The target is a DUF3892 domain-containing protein from Vagococcus, possibly just one domain of it: MEEQITHIRKRQVSNHSTESIYEVLLDSGDTLSVPTLLDYLSWGFCYYFIDASNRPVQIEACHPIYKDSFIQSKNVNTIQDHLLLLPSF

The starting antibody Fv, with heavy (H:) and light (L:) chains each numbered sequentially, is: VH: QVQLQESGPGLVAPSQSLSITCTVSGFSLTDYDVNWVRQPPGKGLEWLGMIHDNGSASYNSALKSRLSISKDNSKSQVFLKMNSLHTDDTARYYCARFPSLRKAYWGQGTTLTVSS VL: DIVLTQSPASLSASVGETVTITCRASGNINKNLAWYQQKQGKSPQLLVYYADKLGDGVPSRFSGSGSGTQYSLKINSLQPEDFGSYYCQHFSPSSSTFGGGTKLEIK

The two are predicted to dock like this:
């Protein structure tokens, strides 16, 4: 089962990084905190968003050793993660 | 360190209502779901329901008409209410965070006896 | 609603033996299954999550396996502290269910 993220909430920080995302809005109308979303990802549930090119992009968890865990686009290879381009709510 | 602790009345008469409090520490209720599970004496575990980080609740469909789960984020407390108690509701009641990155966290549980 | 059928309901074994406990789901749960150990009078303790990943601090003699509707917990070389009850659990963002349990006793 896959659910779509439509909007994000970010902390106010100087860098534009997916590490700043703390909450998401799903197309169901439900909100999820990023810690809860990380748990659901670890349970094998799938989440995605639609990028500017109208393509689905899956979400993955990142668990750095010395920082808090965060979400990002799966297989991101660019300086800017397109997840950051979703509208705020 | 994450902890959960249940606190309840111990003994309640049939047809009355149960109210149990789960007090949490080491995490914010705005960041994680909390689940309620009970275990009748000598029997297995039964999931009752949960309170989501966003404040909505989900319930075991068989018990939904009698259950209410709520929370107070600022006090770090989750509340379980159950109406119209029967002797079959006698059990140990737990609150828990289900698996999160290689760990799960359960309270020690509180015993409820429903008896005349 | 998913129903988990756990077997056997009880099991006797000696220290040093290897045992396997099974959990069958009524529909495909895609490895979203955990195993817990519960000693008498204590809270459940996580052994395995996502069908085959060990919980933190869990001895390697425990292992989980399975996919689809069929799952197993294996305990190699039983130790005295392994006796107790075992439960499988399926959970999702909106629900959860437990198997009926397996009581593991010393022979």
């Amino acid at each position: 089962m896959e659910e779509q993220i439509t909007h994000i909430r970010k902390r106010q920080v100087s860098n534009h990084s997916t590490e700043s995302i703390y909450e998401v809005l799903l197309d169901s109308g439900d909100t999820l905190s990023v810690p809860t979303l990380l748990d659901y990802l670890s349970w094998g549930f799938c989440y995605y968003f639609i990028d500017a090119s109208n393509r689905p992009v899956q979400i993955e968890a990142c668990h750095p050793i010395y920082k808090d865990s965060f979400i990002q686009s799966k297989n991101v290879n660019t300086i800017q993660d397109h997840l950051l381009l979703l509208p705020s709510f | 360190q994450v902890q959960l602790q249940e606190s309840g009345p111990g003994l309640v008469a049939p047809s009355q209502s149960l109210s149990i409090t789960c007090t949490v520490s080491g995490f914010s209720l705005t960041d994680y779901d909390v689940n309620w599970v009970r275990q009748p004496p000598g029997k297995g575990l039964e999931w009752l329901g949960m309170i989501h980080d966003n404040g909505s609740a989900s319930y075991n469909s068989a018990l939904k008409s009698r259950l209410s789960i709520s929370k107070d984020n600022s006090k770090s407390q989750v509340f379980l209410k159950m109406n119209s108690l029967h002797t079959d509701d006698t059990a140990r009641y737990y609150c828990a965070r289900f698996p999160s990155l290689r760990k799960a966290y359960w309270g020690q549980g509180t015993t409820l006896t429903v008896s005349s | 609603d998913i129903v988990l059928t756990q077997s056997p309901a009880s099991l006797s074994a000696s220290v040093g033996e290897t045992v396997t406990i099974t959990c069958r789901a009524s529909g495909n749960i895609n490895k979203n299954l955990a195993w817990y150990q519960q000693k008498q009078g204590k809270s459940p303790q996580l052994l395995v999550y996502y069908a085959d990943k060990l919980g933190d601090g869990v001895p390697s003699r425990f292992s989980g396996s399975g996919s689809g509707t069929q799952y197993s917990l294996k305990i190699n070389s039983l130790q005295p502290e392994d006796f107790g009850s075992y439960y499988c659990q399926h959970f999702s963002p909106s629900s959860s269910t437990f198997g009926g349990g397996t009581k593991l006793e010393i022979k």

All structures and binding effects here are computed estimates, and none has been tested experimentally.

## Trial 1: CDR-L3

Incorporating L:F91Y and L:P93Y is predicted to reduce affinity sharply. In the starting design, our first reference, L:Phe91 rests against the target's Trp43 and L:Pro93 against its Tyr40 and Phe45. Added bulk and hydroxyls may disturb this aromatic patch, but the variant has no reliable pose to check.

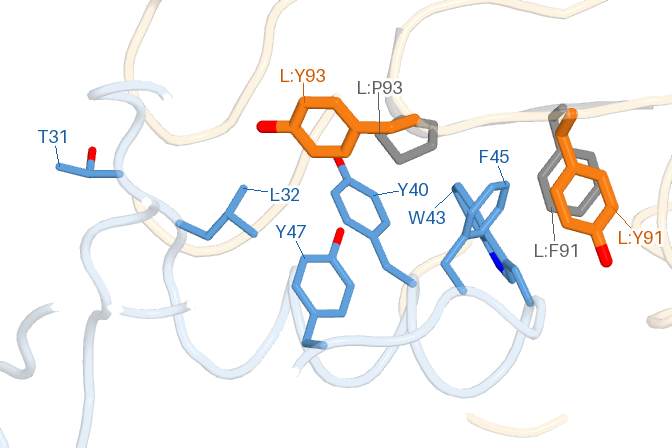
L:F91Y and L:P93Y overlaid on the reference pose near target Tyr40, Trp43 and Phe45, with old side chains gray, new ones orange and target residues blue. The close-ups each come from a single predicted structure, whose polar contacts are dashed; the text goes by what most predictions agree on, which may be fewer bonds.

## Trial 2: CDR-H1 and CDR-H2

Carrying H:Y32K and H:H52P, the binder is expected to attach less firmly. The lysine forms a salt bridge with target Asp39 but gives up the tyrosine's packing on Pro35. Position H:52 only grazes target Tyr40 either way. Hydrogen bonds from H:Asp31 and H:Asn54 to the target's strand disappear, so either substitution may be shifting the loops.

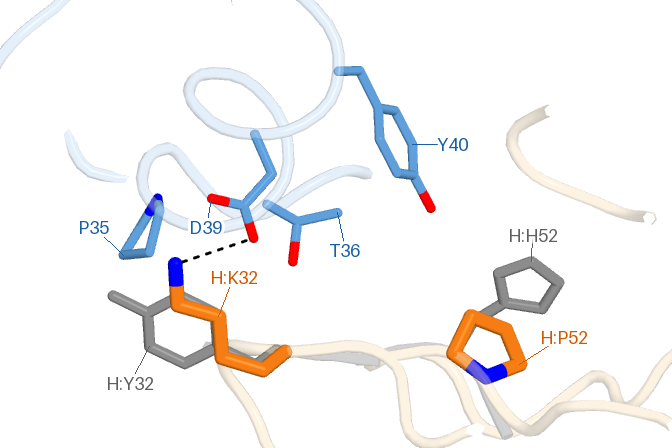
H:Y32K and H:H52P with target Pro35, Asp39 and Tyr40.

## Trial 3: CDR-L1

Following L:N30D, the binder is predicted to bind much more weakly. L:Asn30 has no consistent contact with the target, and the variant cannot be placed with confidence, so contacts do not explain this result.

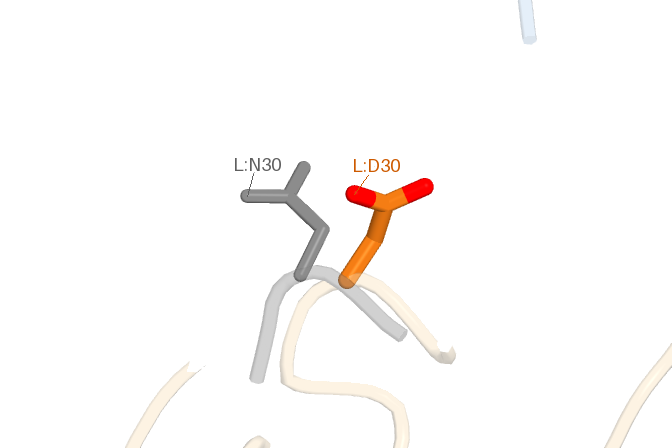
L:N30D, with no target residue close enough to draw.

## Trial 4: CDR-H1 and CDR-H2

Incorporating H:Y32F and H:N54D greatly lowers predicted affinity, leaving no dependable pose. In the reference, H:Tyr32 lies against target Pro35 and Asp39, while H:Asn54 hydrogen-bonds to the Thr31 backbone. An aspartate here could be repelled by the target's nearby Asp30, though this pair cannot establish that.

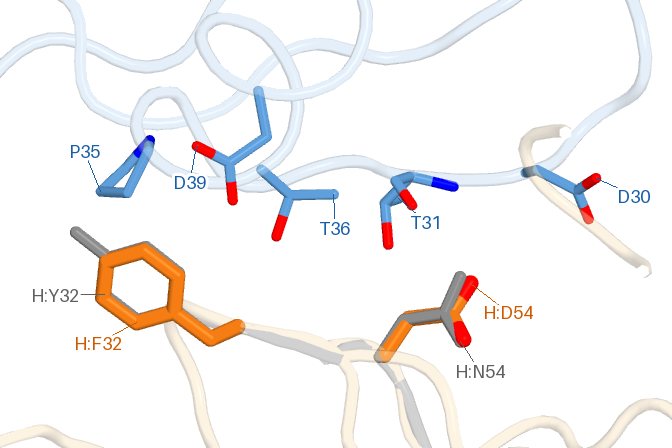
H:Y32F and H:N54D overlaid on the reference pose near target Asp30, Thr31, Pro35 and Asp39.

## Trial 5: CDR-H2 and CDR-L1

Carrying H:D53N and L:N32R, the binder is modeled as attaching more firmly. H:Asn53 keeps hydrogen bonds to the target's Ser33 backbone and Thr36 while shedding a negative charge. Where L:Asn32 only touched target Phe45, the longer arginine also packs against Trp43 and hydrogen-bonds to the Trp43 and Gly44 backbone.

Arginine suits such a spot because it can lie along aromatic rings while donating to carbonyls. Some hydrogen bonds from CDR-H1 and CDR-H3 are lost, and the credit cannot be divided between the substitutions. Both enter the new reference.

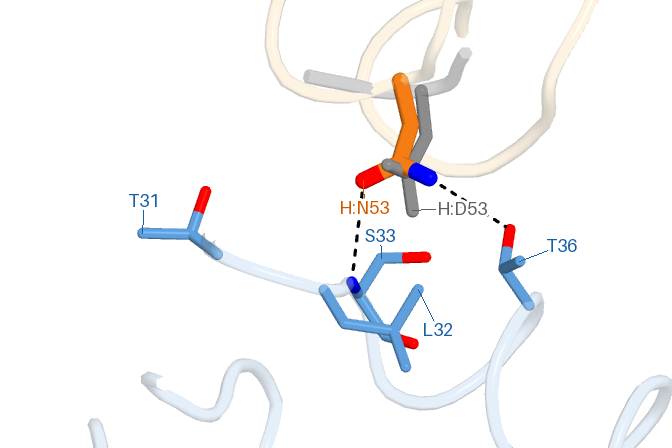
H:D53N with target Ser33 and Thr36.

## Trial 6: CDR-H1

Following H:Y32F, the binder is expected to bind about as strongly as before. Either ring sits on target Pro35, so the hydroxyl looks dispensable. That casts suspicion on H:N54D in trial 4, although the background differs. The reference keeps tyrosine.

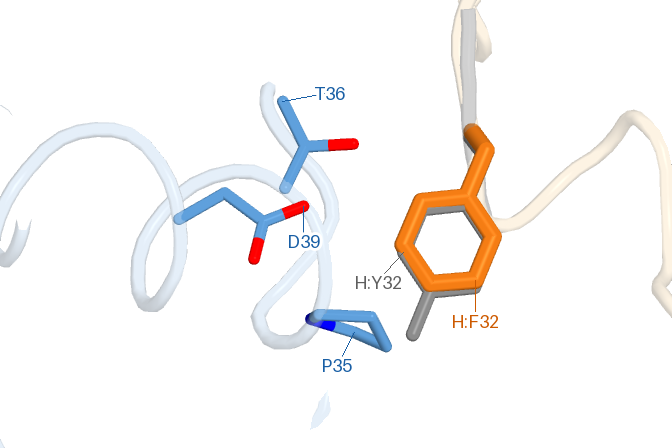
H:Y32F with target Pro35, Thr36 and Asp39.

## Trial 7: CDR-H1 and CDR-L1

Incorporating H:D31T and L:R32D is predicted to cut affinity severely, and no credible pose emerges. H:Asp31 packs on target Pro35 and bonds to Ser33 and Thr36 through its backbone, which threonine could in principle also do. Aspartate, however, lacks the reach and donor groups that L:Arg32 uses at target Trp43 and Gly44. That makes L:R32D the likelier cause, though it is not isolated.

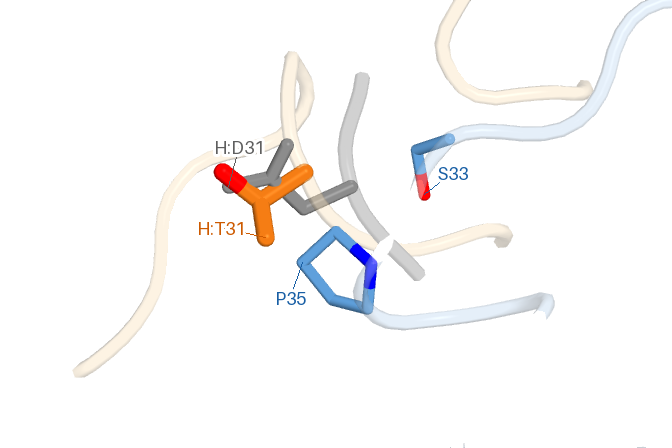
H:D31T with target Ser33 and Pro35.

## Trial 8: CDR-H2

Carrying H:N53L, the binder should attach far less firmly, according to the prediction. Leucine touches target Ser33 but cannot replace asparagine's hydrogen bonds to that residue's backbone and to Thr36. Neighboring H:Asn54 also loses its bond to Thr31. With the two side chains so close in size, polarity appears to be what matters.

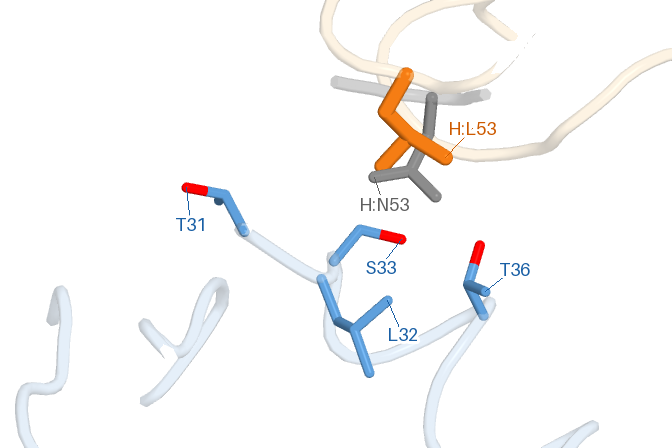
H:N53L with target Thr31, Ser33 and Thr36.

## Trial 9: CDR-H2 and CDR-L1

Following H:N53K and L:R32S, predicted binding is much weaker, with no trustworthy pose. Lysine is probably too long for the snug arrangement of H:Asn53 at target Ser33 and Thr36. Serine is probably too short to cover Trp43 and Phe45 as L:Arg32 does. Either could account for the drop.

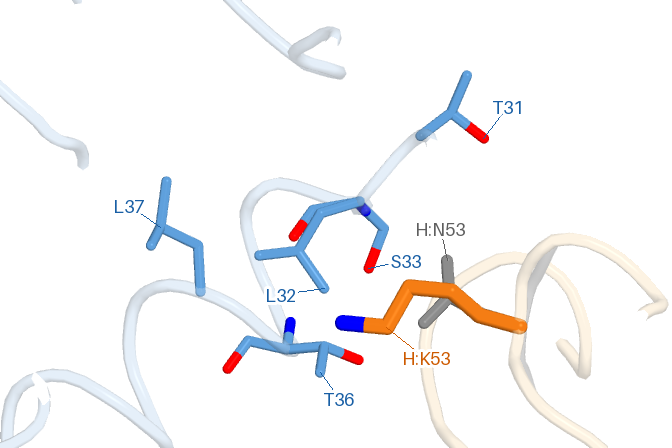
H:N53K overlaid on the reference pose near target Ser33 and Thr36.

## Trial 10: CDR-H2 and CDR-L1

Incorporating H:N54S and L:A34L is predicted to boost affinity. H:Ser54 trades asparagine's bond to the target's Thr31 backbone for one to Asp30, a natural partner for a hydroxyl, and still touches Thr31. L:Leu34 meets target Trp43 as alanine did, presumably filling more space beside the ring, while L:Tyr50 loses contact with Gly44. Either substitution may supply the gain, and both join the reference.

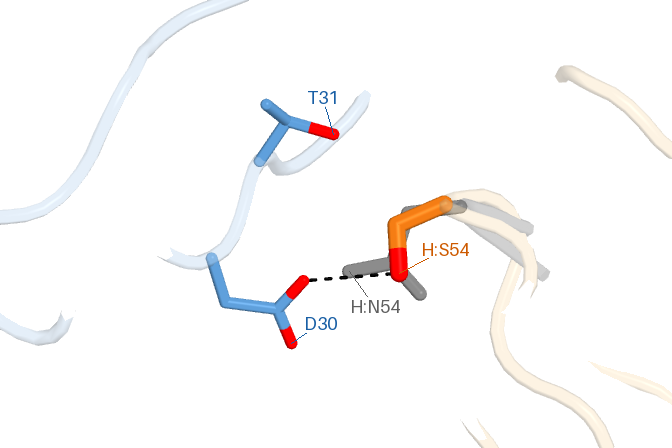
H:N54S with target Asp30 and Thr31.

## Trial 11: CDR-H1

Carrying H:D33I, the binder is expected to attach more firmly. The aspartate hydrogen-bonded to target Tyr40, whereas isoleucine packs against both Thr36 and Tyr40. Covering this helix surface with hydrocarbon likely costs less than stripping water from a carboxylate.

Elsewhere, H:Asn53 gains a hydrogen bond to target Ser33, the H:Ser100 backbone gains one to Trp43, and H:Leu101 reaches Ser42, although H:Pro99 leaves Trp43. This variant becomes the reference.

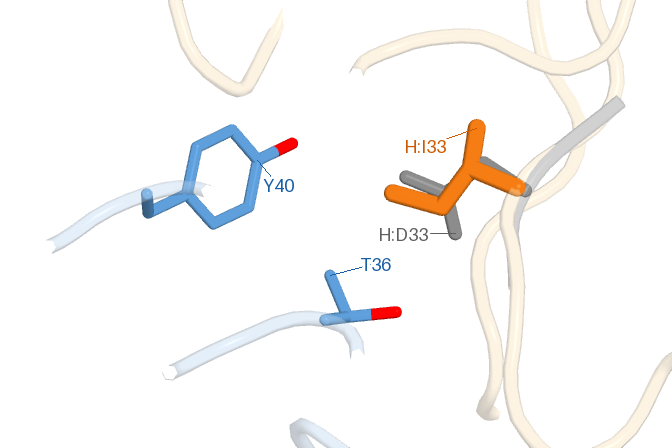
H:D33I with target Thr36 and Tyr40.

## Trial 12: CDR-H1 and CDR-L1

Following H:Y32S and L:L33A, the binder is predicted to bind far more weakly, and its placement becomes uncertain. Serine removes the ring that covers target Pro35. L:Leu33 hardly reaches target Trp43, but this position usually points into the antibody core, so alanine may loosen CDR-L1. The two effects cannot be separated.

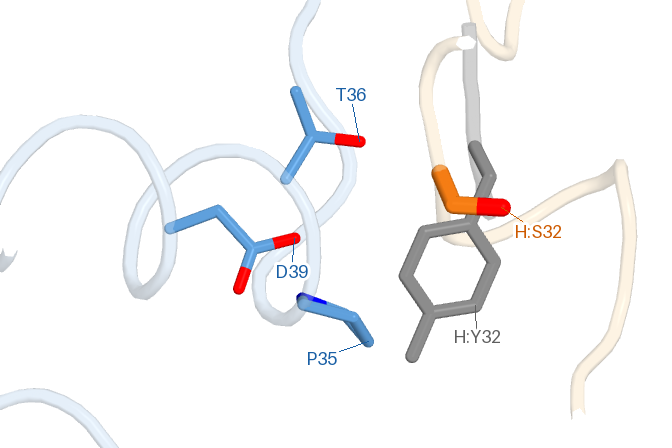
H:Y32S with target Pro35, Thr36 and Asp39.

## Trial 13: CDR-L1 and the light framework

Incorporating L:L34F and L:Y49N lowers the computed affinity substantially. Both original residues pack against target Trp43. Phenylalanine keeps that contact, while asparagine replaces tyrosine's packing with a hydrogen bond. The heavy chain also loses interactions with target Asp30, Tyr40 and Trp43. Crowding at L:34, loss of the ring at L:49, or both may be unseating the tryptophan.

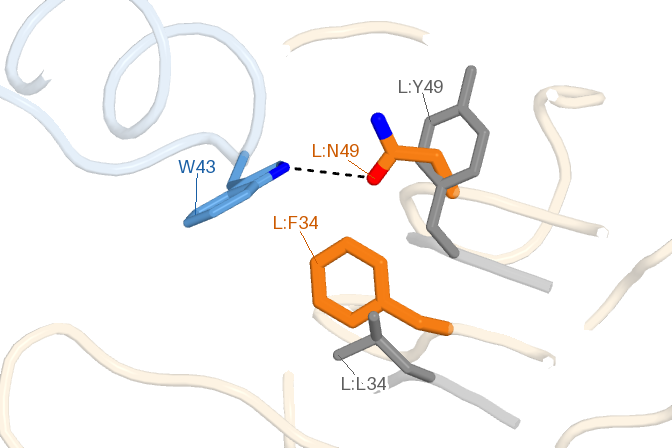
L:L34F and L:Y49N with target Trp43.

## Trial 14: CDR-L3

Carrying L:F91Y alone, the binder is predicted to attach much less firmly. L:Phe91 now nestles among target Tyr40, Trp43 and Phe45. Tyrosine hydrogen-bonds to Tyr40 and still packs there, but loses the other rings, and H:Ser100 and H:Leu101 lose their hold on Trp43. The hydroxyl seems to fit this nonpolar cluster poorly, which could also explain trial 1.

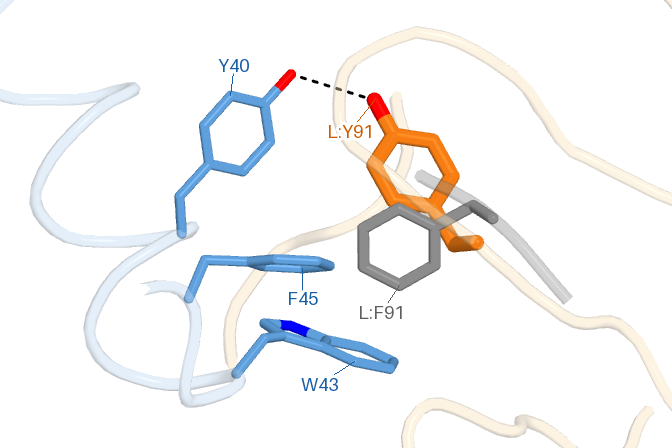
L:F91Y with target Tyr40, Trp43 and Phe45.

## Trial 15: CDR-L2

Following L:Y50S, the binder is expected to bind far more weakly. Tyrosine lies against target Trp43, while serine merely brushes it and Ser42. Across the interface, H:Ile33 comes off target Thr36 and Tyr40, and H:Ser54 releases Asp30. This suggests that the ring helps position the whole binder.

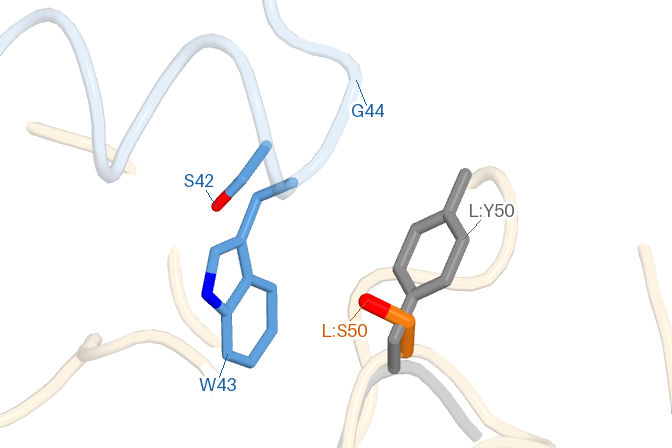
L:Y50S with target Ser42, Trp43 and Gly44.

## Trial 16: CDR-H3

Incorporating H:L101I leaves predicted affinity essentially unchanged. Isoleucine keeps the contact with target Trp43 and drops the one with Ser42, which therefore seems to contribute little. Leucine stays in the reference.

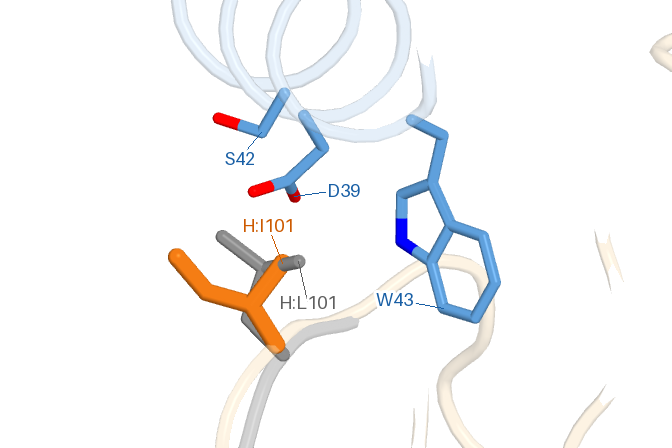
H:L101I with target Ser42 and Trp43.

## Trial 17: CDR-L3

Carrying L:F91A, the binder attaches less firmly in the model. Alanine still touches target Trp43 but cannot reach Tyr40 or Phe45, and H:Ser54 and H:Ser56 lose their bonds to Asp30. CDR-H3 makes new contacts with target Trp43 and Asp39, perhaps softening the loss. The penalty is smaller than with tyrosine, so a gap may be easier to accommodate here than a hydroxyl.

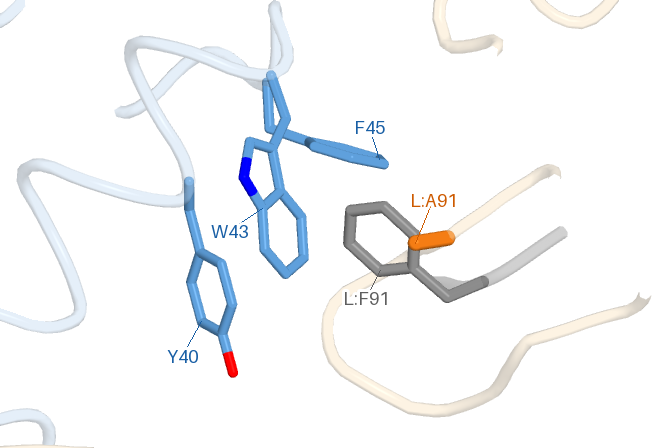
L:F91A with target Tyr40, Trp43 and Phe45.

## Trial 18: CDR-L3

Following L:P93A, the binder is predicted to bind more weakly. Alanine keeps contact with target Tyr40 and adds a backbone hydrogen bond to it, but loses proline's packing on Phe45. H:Ser56 also releases target Asp30. Proline probably offers both a surface for the aromatic rings and a stiffer loop.

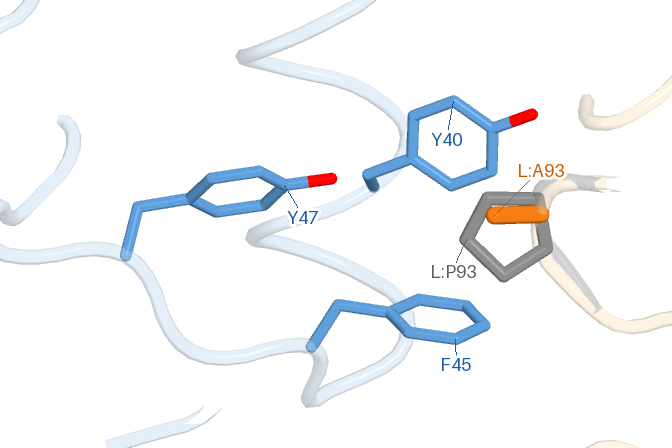
L:P93A with target Tyr40, Phe45 and Tyr47.

## The final design and the target's preferences

The best design is the reference from trial 11, carrying H:D33I, H:D53N, H:N54S, L:N32R and L:A34L. It has a confidently modeled interface and is predicted to bind far better than the start.

Its sequence is: VH: QVQLQESGPGLVAPSQSLSITCTVSGFSLTDYIVNWVRQPPGKGLEWLGMIHNSGSASYNSALKSRLSISKDNSKSQVFLKMNSLHTDDTARYYCARFPSLRKAYWGQGTTLTVSS VL: DIVLTQSPASLSASVGETVTITCRASGNINKRLLWYQQKQGKSPQLLVYYADKLGDGVPSRFSGSGSGTQYSLKINSLQPEDFGSYYCQHFSPSSSTFGGGTKLEIK

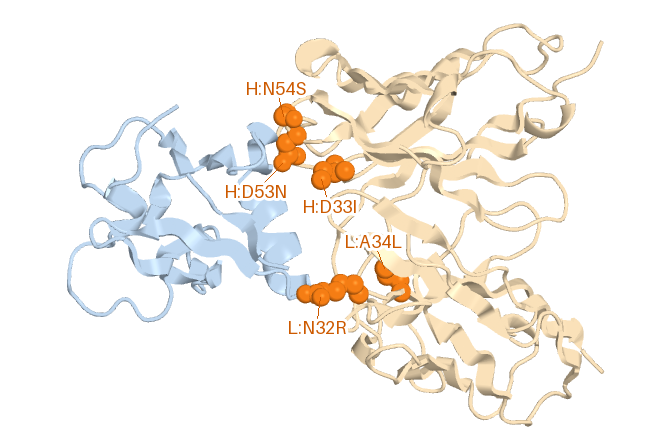
The final complex, with the target pale blue, the binder pale orange and the side chains that differ from the start as orange spheres.

The predictions favor close packing around the target's Tyr40, Trp43 and Phe45. That means phenylalanine at L:91, proline at L:93 and an aromatic ring at L:50, with leucine or isoleucine at H:101. L:Leu34 and L:Tyr49 also line Trp43, and L:Arg32 adds hydrogen bonds to the Trp43 and Gly44 backbone, though these positions were only tested in pairs.

Along the target's helix, the models prefer tyrosine or phenylalanine at H:32 over Pro35, and nonpolar isoleucine at H:33 against Thr36 and Tyr40. The strand from Asp30 to Ser33 suits compact polar partners: the H:31 backbone, asparagine at H:53, and serines at H:54 and H:56.

The predictions argue against a hydroxyl at L:91, smaller side chains at L:50, L:91 or L:93, leucine at H:53 and aspartate at L:30. Every variant that introduces an aspartate fares much worse, although only L:N30D isolates it. Above all, avoid giving up packing on the target's rings to gain a hydrogen bond or salt bridge, since each such trade here comes with weaker predicted binding.